# Nanobody variants against a DUF721 domain-containing protein

The target was a DUF721 domain-containing protein from unclassified Gammaproteobacteria.

Target sequence: MIMKKISSFIPKHLAKKSLLIGKFESYINQNFPKEIISEINVINISGSTLILGCKKSSFATLMRFEKDKYIHILKKNDFLDIDDIKIIVNT

Starting nanobody, numbered sequentially: EVQLVESGGGVVQPGGSLRLSCAASGFTFSSYLMSWVRQAPGKGPEWVSSISSDFDKTLYADSVKGRFTISRDNSKNTLYLQMNSLRPEDTALYYCAKEGSENGRELDYSSQGTLVTVSS

Computed backbone of the complex, before any changes:
């Protein structure tokens, strides 16, 4: 009953970023190689750069070496406007 | 001005179906990627699905994939969401949204939405 009024006060730019992260995570879960998906998470989107977290430096190194492959996957269906990825190792 | 008016919500039992509509005006509907967003009680908004302007590409949140179908009719300026196999966790206020030409930095949606309640 009161839910509608509370939701109408969420700042537009904060709601937009949360929605965008969810869209990216769903896209990645559906289009990236399965062995990579379990090792990464979306941290942020800054301009046209996707920022991914990764727990293992070995996977981060592999992904950085193959960066263009993942950028191609991200751009494939015109839902995501990403020109670059940045991988942060979170230990 | 951009106007988006949702309809088709209601109360339905688990396993049921509903079809939501969104009537659009004030912009060239056929030129924009359109989305459905939902907000459950006490939670932040959640992206549900998107459809390309030429309607040949669709994307779904993992939680609804296989159960929901997004579609559009550009001749009627209308966006649709067919929701099947509904679950209690699908209970939310559903909004349609126009994605801006600024690559998702602009999301226009109404403050009203259409309420979907899934309960036994």
């Amino acid at each position: 009953m009161i839910m509608k009024k509370i939701s109408s006060f969420i700042p537009k730019h904060l709601a937009k970023k949360s929605l965008l992260i969810g869209k990216f995570e769903s896209y990645i879960n559906q289009n990236f190689p399965k062995e990579i998906i379990s090792e990464i998470n979306v941290i942020n989107i800054s301009g046209s750069t996707l920022i991914l977290g990764c727990k293992k430096s070995s996977f981060a190194t592999l992904m950085r070496f193959e960066k263009d492959k993942y950028i191609h996957i991200l751009k494939k269906n015109d839902f995501l406007d990403i020109d670059d990825i940045k991988i942060i190792v979170n230990t | 001005e951009v106007q988006l008016v949702e309809s088709g919500g209601g109360v339905v039992q688990p396993g049921g179906s509903l079809r939501l509509s969104c009537a659009a005006s004030g912009f060239t509907f056929s030129s924009y990627l359109m989305s459905w967003v939902r907000q459950a009680p006490g939670k932040g908004p959640e992206w549900v699905s998107s459809i390309s302007s030429d309607f040949d590409k669709t994307l779904y949140a993992d939680s609804v994939k296989g159960r929901f179908t997004i579609s559009r009719d550009n001749s009627k300026n209308t966006l649709y969401l067919q929701m099947n196999s509904l679950r209690p966790e699908d209970t939310a206020l559903y909004y349609c949204a126009k994605e801006g030409s600024e690559n998702g930095r602009e999301l226009d949606y109404s403050s009203q939405g259409t309420l979907v309640t899934v309960s036994s």

All structures and outcomes were computed predictions, with no laboratory measurement behind them.

## CDR3 beside target D81 and K16

The N103H edit seemed to do nothing to predicted binding, and the starting design remained the current lead. Binder N103 lay against D81 in a target loop. Histidine kept that contact and added a hydrogen bond, which may have gained little over bonding to water.

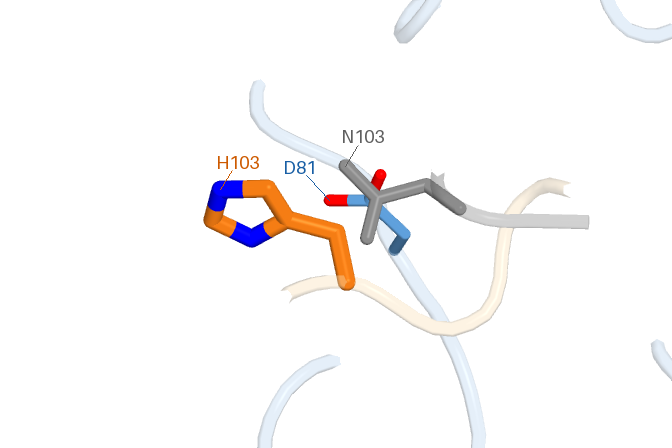
N103H beside target D81, with the old side chain gray, the new one orange and the target blue. Each close-up shows one of several predicted models, with close polar atoms joined by dashes; the discussion ignores those that don't recur across predictions.

With N103P, the binder was predicted to bind far less strongly. The asparagine's contact with target D81 could not be compared with proline's, because the variant had no reliable placement. Proline restricts the backbone and lacks an amide hydrogen, and either property may have disturbed the loop.

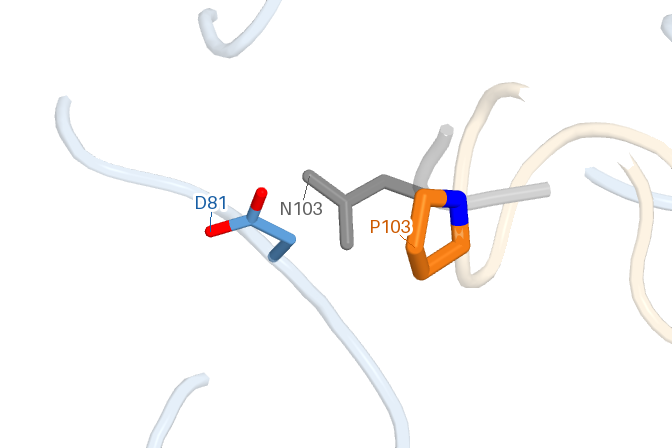
N103P laid onto the earlier pose, with target D81.

R105Q appeared to hurt predicted binding severely. Binder R105 had made a backbone hydrogen bond to target K16, whereas the variant's pose was uncertain. Glutamine retains the same backbone, so that bond alone did not explain the loss; arginine's charge or reach may have mattered.

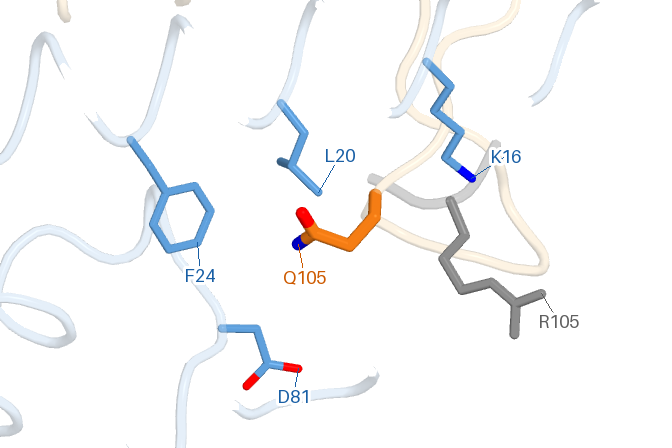
R105Q laid onto the earlier pose, with target K16, L20, F24 and D81.

The variant combining L59V and R105H behaved as a badly compromised binder in the prediction. Binder L59, just past CDR2, had rested on target K23, Y27 and F79, and R105 had bonded to target K16. No dependable pose emerged. Both replacements were shorter and may have fallen out of reach, but their effects could not be separated.

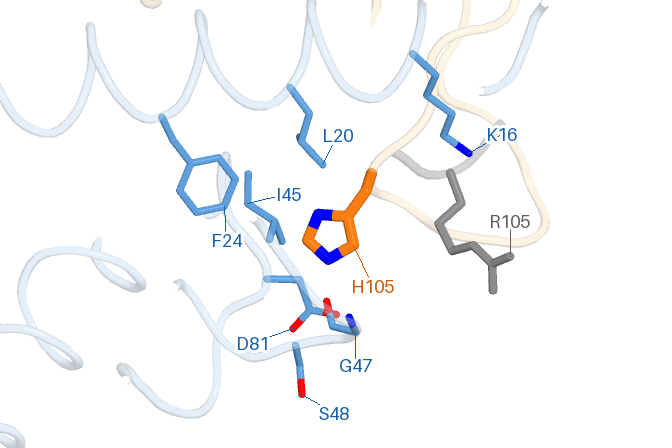
R105H laid onto the earlier pose, with target residues including K16, L20, F24 and D81.

## CDR2 beside target F79

T58S rendered the binder far less potent in predicted binding. Binder T58 had only grazed target F79, and the variant could not be placed with confidence. So slight a contact did not account for the result, although the branched threonine may have supported the local strand.

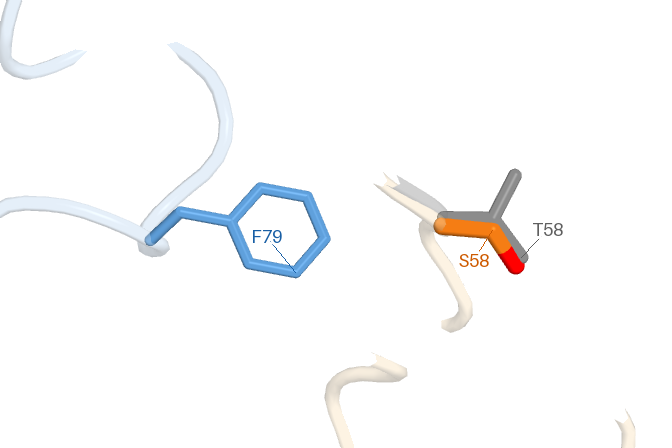
T58S laid onto the earlier pose, with target F79.

The K57N edit seemed to hurt predicted binding greatly, leaving the starting design as the current lead. Binder K57 had lain along target N77 and F79, while the variant had no trustworthy pose. Lysine's long aliphatic stem can cover an aromatic ring, which the short, polar asparagine probably could not.

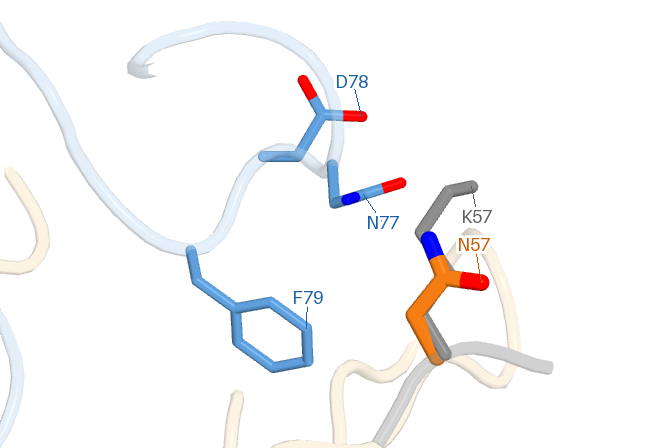
K57N laid onto the earlier pose, with target N77, D78 and F79.

## CDR3 between the L19 helix and the D81 loop

With L107F, the binder was predicted to bind more strongly, and this variant became the current lead. Both side chains contacted L19 on a target helix, but the pose shifted. The broad, flat ring may have fitted this hydrophobic surface better than leucine.

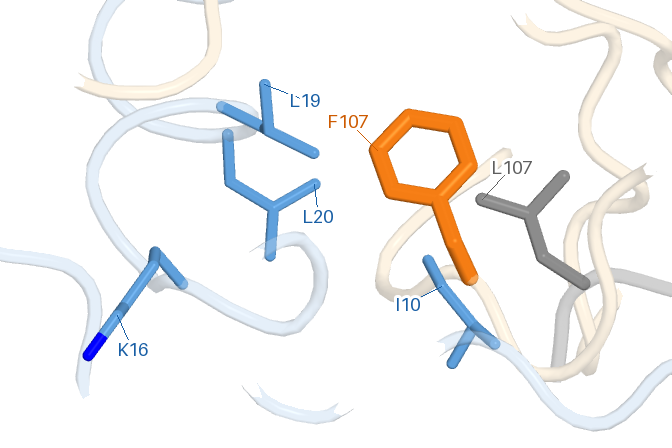
L107F with target I10, K16, L19 and L20.

E102R and N103G together appeared to help predicted binding, and both were carried forward. Binder E102 had scarcely reached target D81, whereas arginine lay against it and formed a salt bridge, replacing like charges with opposite ones. Binder N103 had contacted D81 and shared a backbone hydrogen bond with it; glycine only brushed target F79, L80 and D81. The charge reversal was a plausible cause, but neither edit was tested alone.

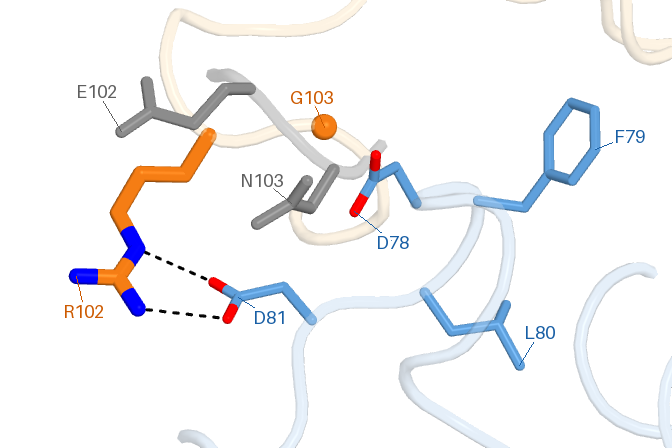
E102R and N103G with target D78, F79, L80 and D81.

The variant carrying G104P and R105S behaved as a much weaker binder in the prediction. Binder G104 had lightly touched target L20, K23, F24 and F79 through D81, and R105 had formed a salt bridge with D81. Both replacements merely grazed L20. The pose shifted, separating binder L59 from target K23 and breaking the hydrogen bonds from binder Y60 and D62 to target Q30. A stiffer loop, the lost charge or both may have been responsible.

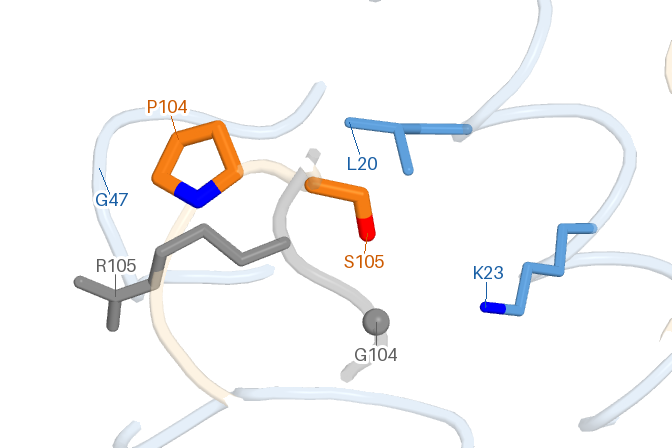
G104P and R105S with target L20, K23 and G47, the old binder laid onto the new pose.

R102Y rendered the binder far less potent in modelled binding. Arginine had paired with target D81, and the tyrosine variant found no convincing placement. Tyrosine is large but neutral, which suggested that bulk could not replace charge beside this acidic loop.

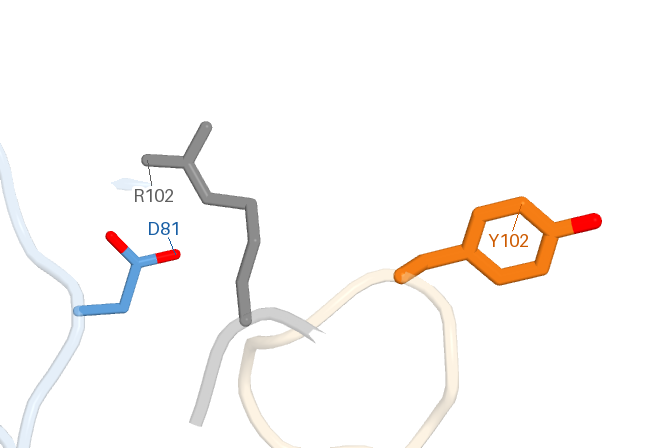
R102Y laid onto the earlier pose, with target D81.

## CDR1 and CDR3 across the helix and acidic loop

The L33Q edit seemed to help predicted binding and joined the current lead. Binder L33, in CDR1, had simply rested on target F79. Glutamine kept that contact and added hydrogen bonds to target K23 and the backbone of D78 and F79, so its amide probably helped by linking helix and loop. Elsewhere, binder W47 gained contact with target G22 and binder G104 gained a backbone hydrogen bond with F79, while binder R105 lost its salt bridge to D81.

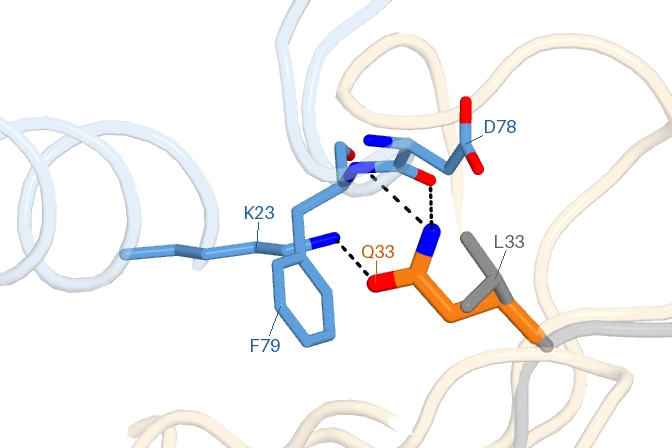
L33Q with target K23, D78 and F79.

With F107W, the binder was expected to bind far less strongly. Phenylalanine had covered target L19 and L20, whereas tryptophan met K16 and L19. The binder's N-terminal contacts also disappeared: E1 left target I6, and V2 and L4 lost their backbone hydrogen bonds to target S8. New contacts from binder P45 and R105 did not compensate, and the larger ring may have fitted poorly.

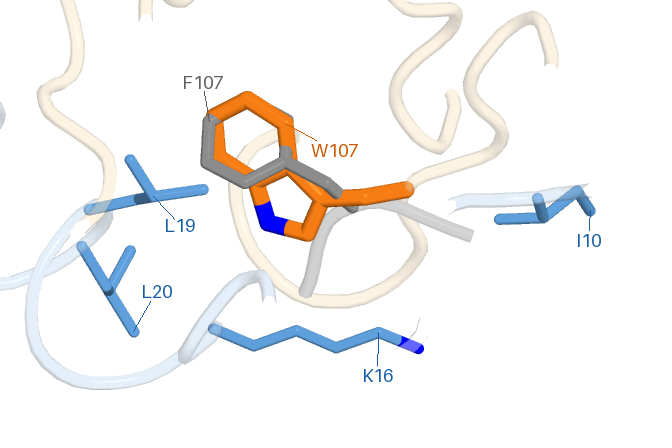
F107W with target I10, K16, L19 and L20.

R102N appeared to weaken predicted binding sharply. In the current lead, binder R102 formed salt bridges with target D81 and D83, but asparagine hardly reached D81. Binder G104 lost its backbone bond to target F79, and binder R105 switched from target D83 to D81 and G47. As with tyrosine, the result pointed to a need for a long, positive side chain.

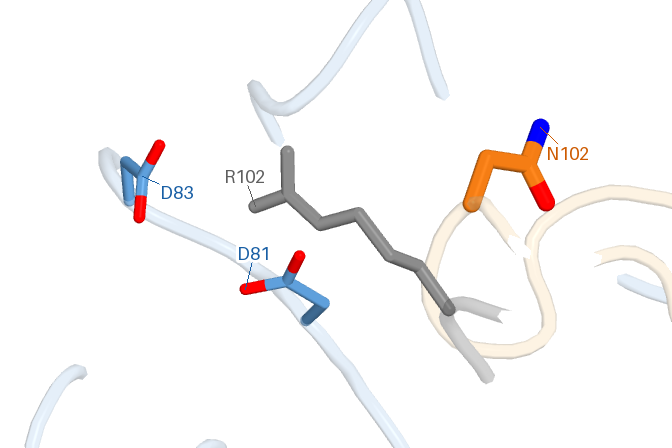
R102N with target D81 and D83.

Variant Q33A behaved as a severely compromised binder in the prediction. Alanine made no lasting contact, giving up glutamine's interactions with target K23, D78 and F79. The N-terminal contacts were also lost, despite gains at binder S52, R105 and F107. Leucine had apparently supplied packing, glutamine both packing and hydrogen bonds, and alanine neither.

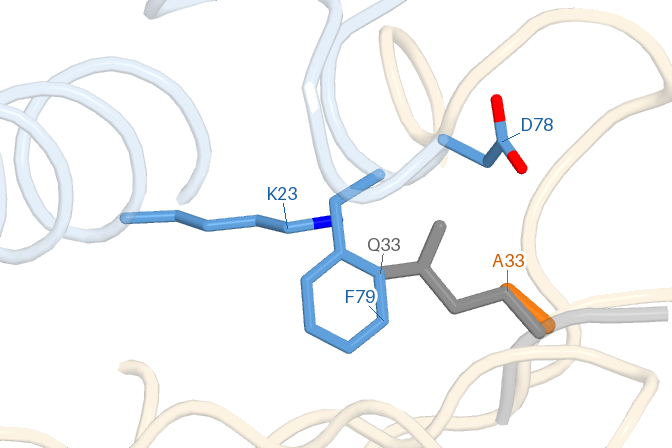
Q33A with target K23, D78 and F79.

F107M rendered the binder less potent in predicted binding. Methionine still contacted target L19 and L20, but the pose shifted and the N-terminal contacts were lost, although binder P45 reached target A15 and binder R105 paired with D81. A flexible chain may have fixed the binder's orientation less well than a rigid ring.

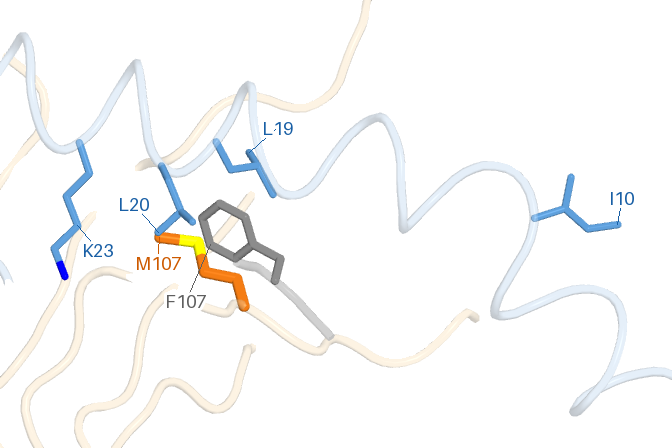
F107M with target I10, L19, L20 and K23.

## The bases of CDR2 and CDR3

The I51W edit seemed to hurt predicted binding greatly. Binder I51 had made only glancing contact with target F79, and the variant's placement was unreliable. The contacts did not explain this; the position usually faces the nanobody core, where tryptophan may have been too large.

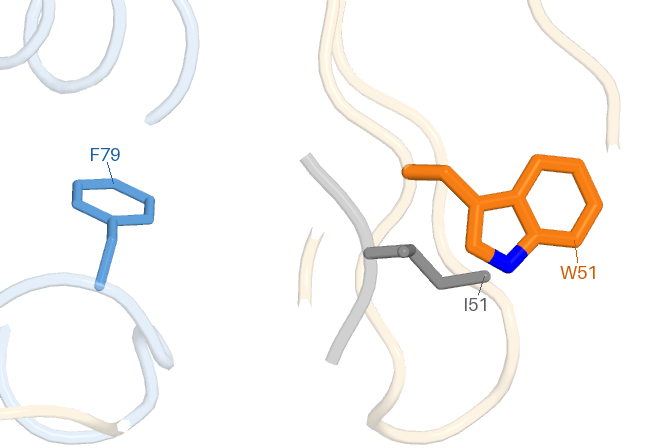
I51W laid onto the earlier pose, with target F79.

With D108G, the binder was predicted to bind much less strongly. Binder D108 had shared a backbone hydrogen bond with target I10, whereas glycine held no stable contact. The pose shifted and the N-terminal contacts vanished, though binder R105 gained a salt bridge to target D81. Glycine can form the same backbone bond, so added flexibility may have been the cause.

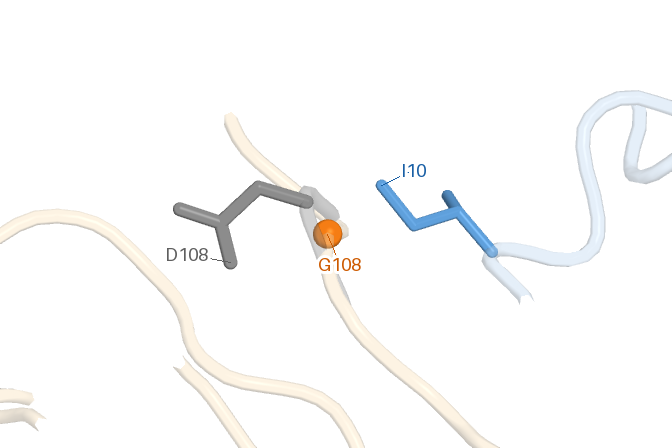
D108G with target I10.

F107L, which restored the starting residue, appeared to hurt predicted binding severely. Leucine kept the contacts with target L19 and L20 and added K16, and binder R105 reached target G47. However, the pose moved and the N-terminal contacts were again lost. Side-chain shape seemed to matter more than simply touching the helix.

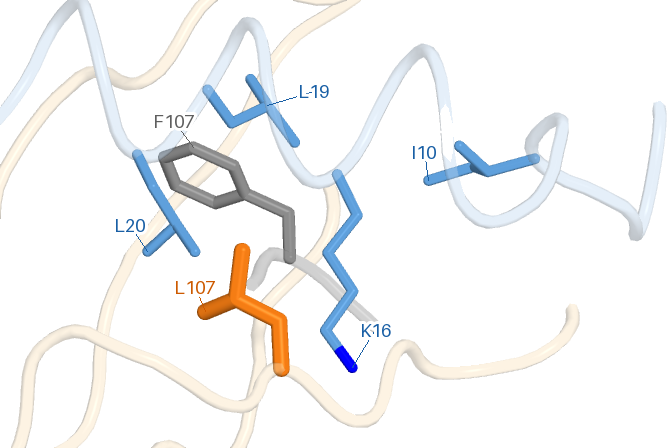
F107L with target I10, K16, L19 and L20.

## The whole interface

The best design carried L33Q, E102R, N103G and L107F, and its predicted binding ranked far above that of the start.

Final sequence: EVQLVESGGGVVQPGGSLRLSCAASGFTFSSYQMSWVRQAPGKGPEWVSSISSDFDKTLYADSVKGRFTISRDNSKNTLYLQMNSLRPEDTALYYCAKEGSRGGREFDYSSQGTLVTVSS

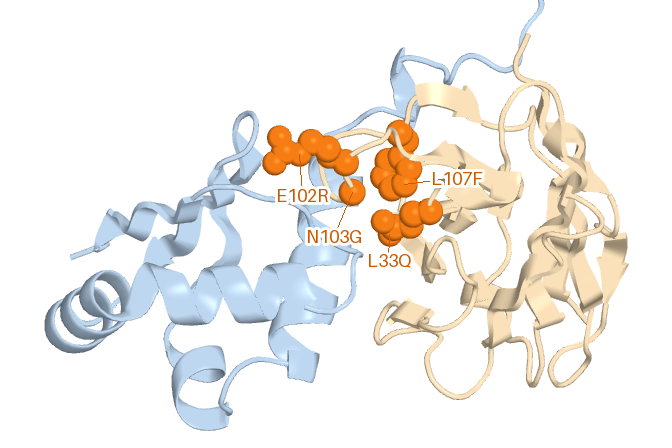
The final complex, with the target pale blue, the binder pale orange and side chains that differ from the start as orange spheres.

On the target helix, the predictions favored phenylalanine at binder position 107 against L19 and L20, alongside the hydrophobic binder residues V37, P45 and W47. Around target K23 and F79, they favored glutamine at binder position 33, accompanied by the E99 salt bridge and the aliphatic surfaces of K57 and L59. Target D81 and D83 were best matched by arginines at binder positions 102 and 105, with G103 and G104 bonding to that loop's backbone. Backbone bonds from binder V2, L4, D108 and S110 held target S8 and I10.

The predictions disfavored tryptophan, leucine and, less strongly, methionine at binder position 107, as well as the neutral replacements tried for either arginine. They also argued against proline at 103, glycine at 108, tryptophan at 51, and the smaller side chains tried at 33, 57 and 58.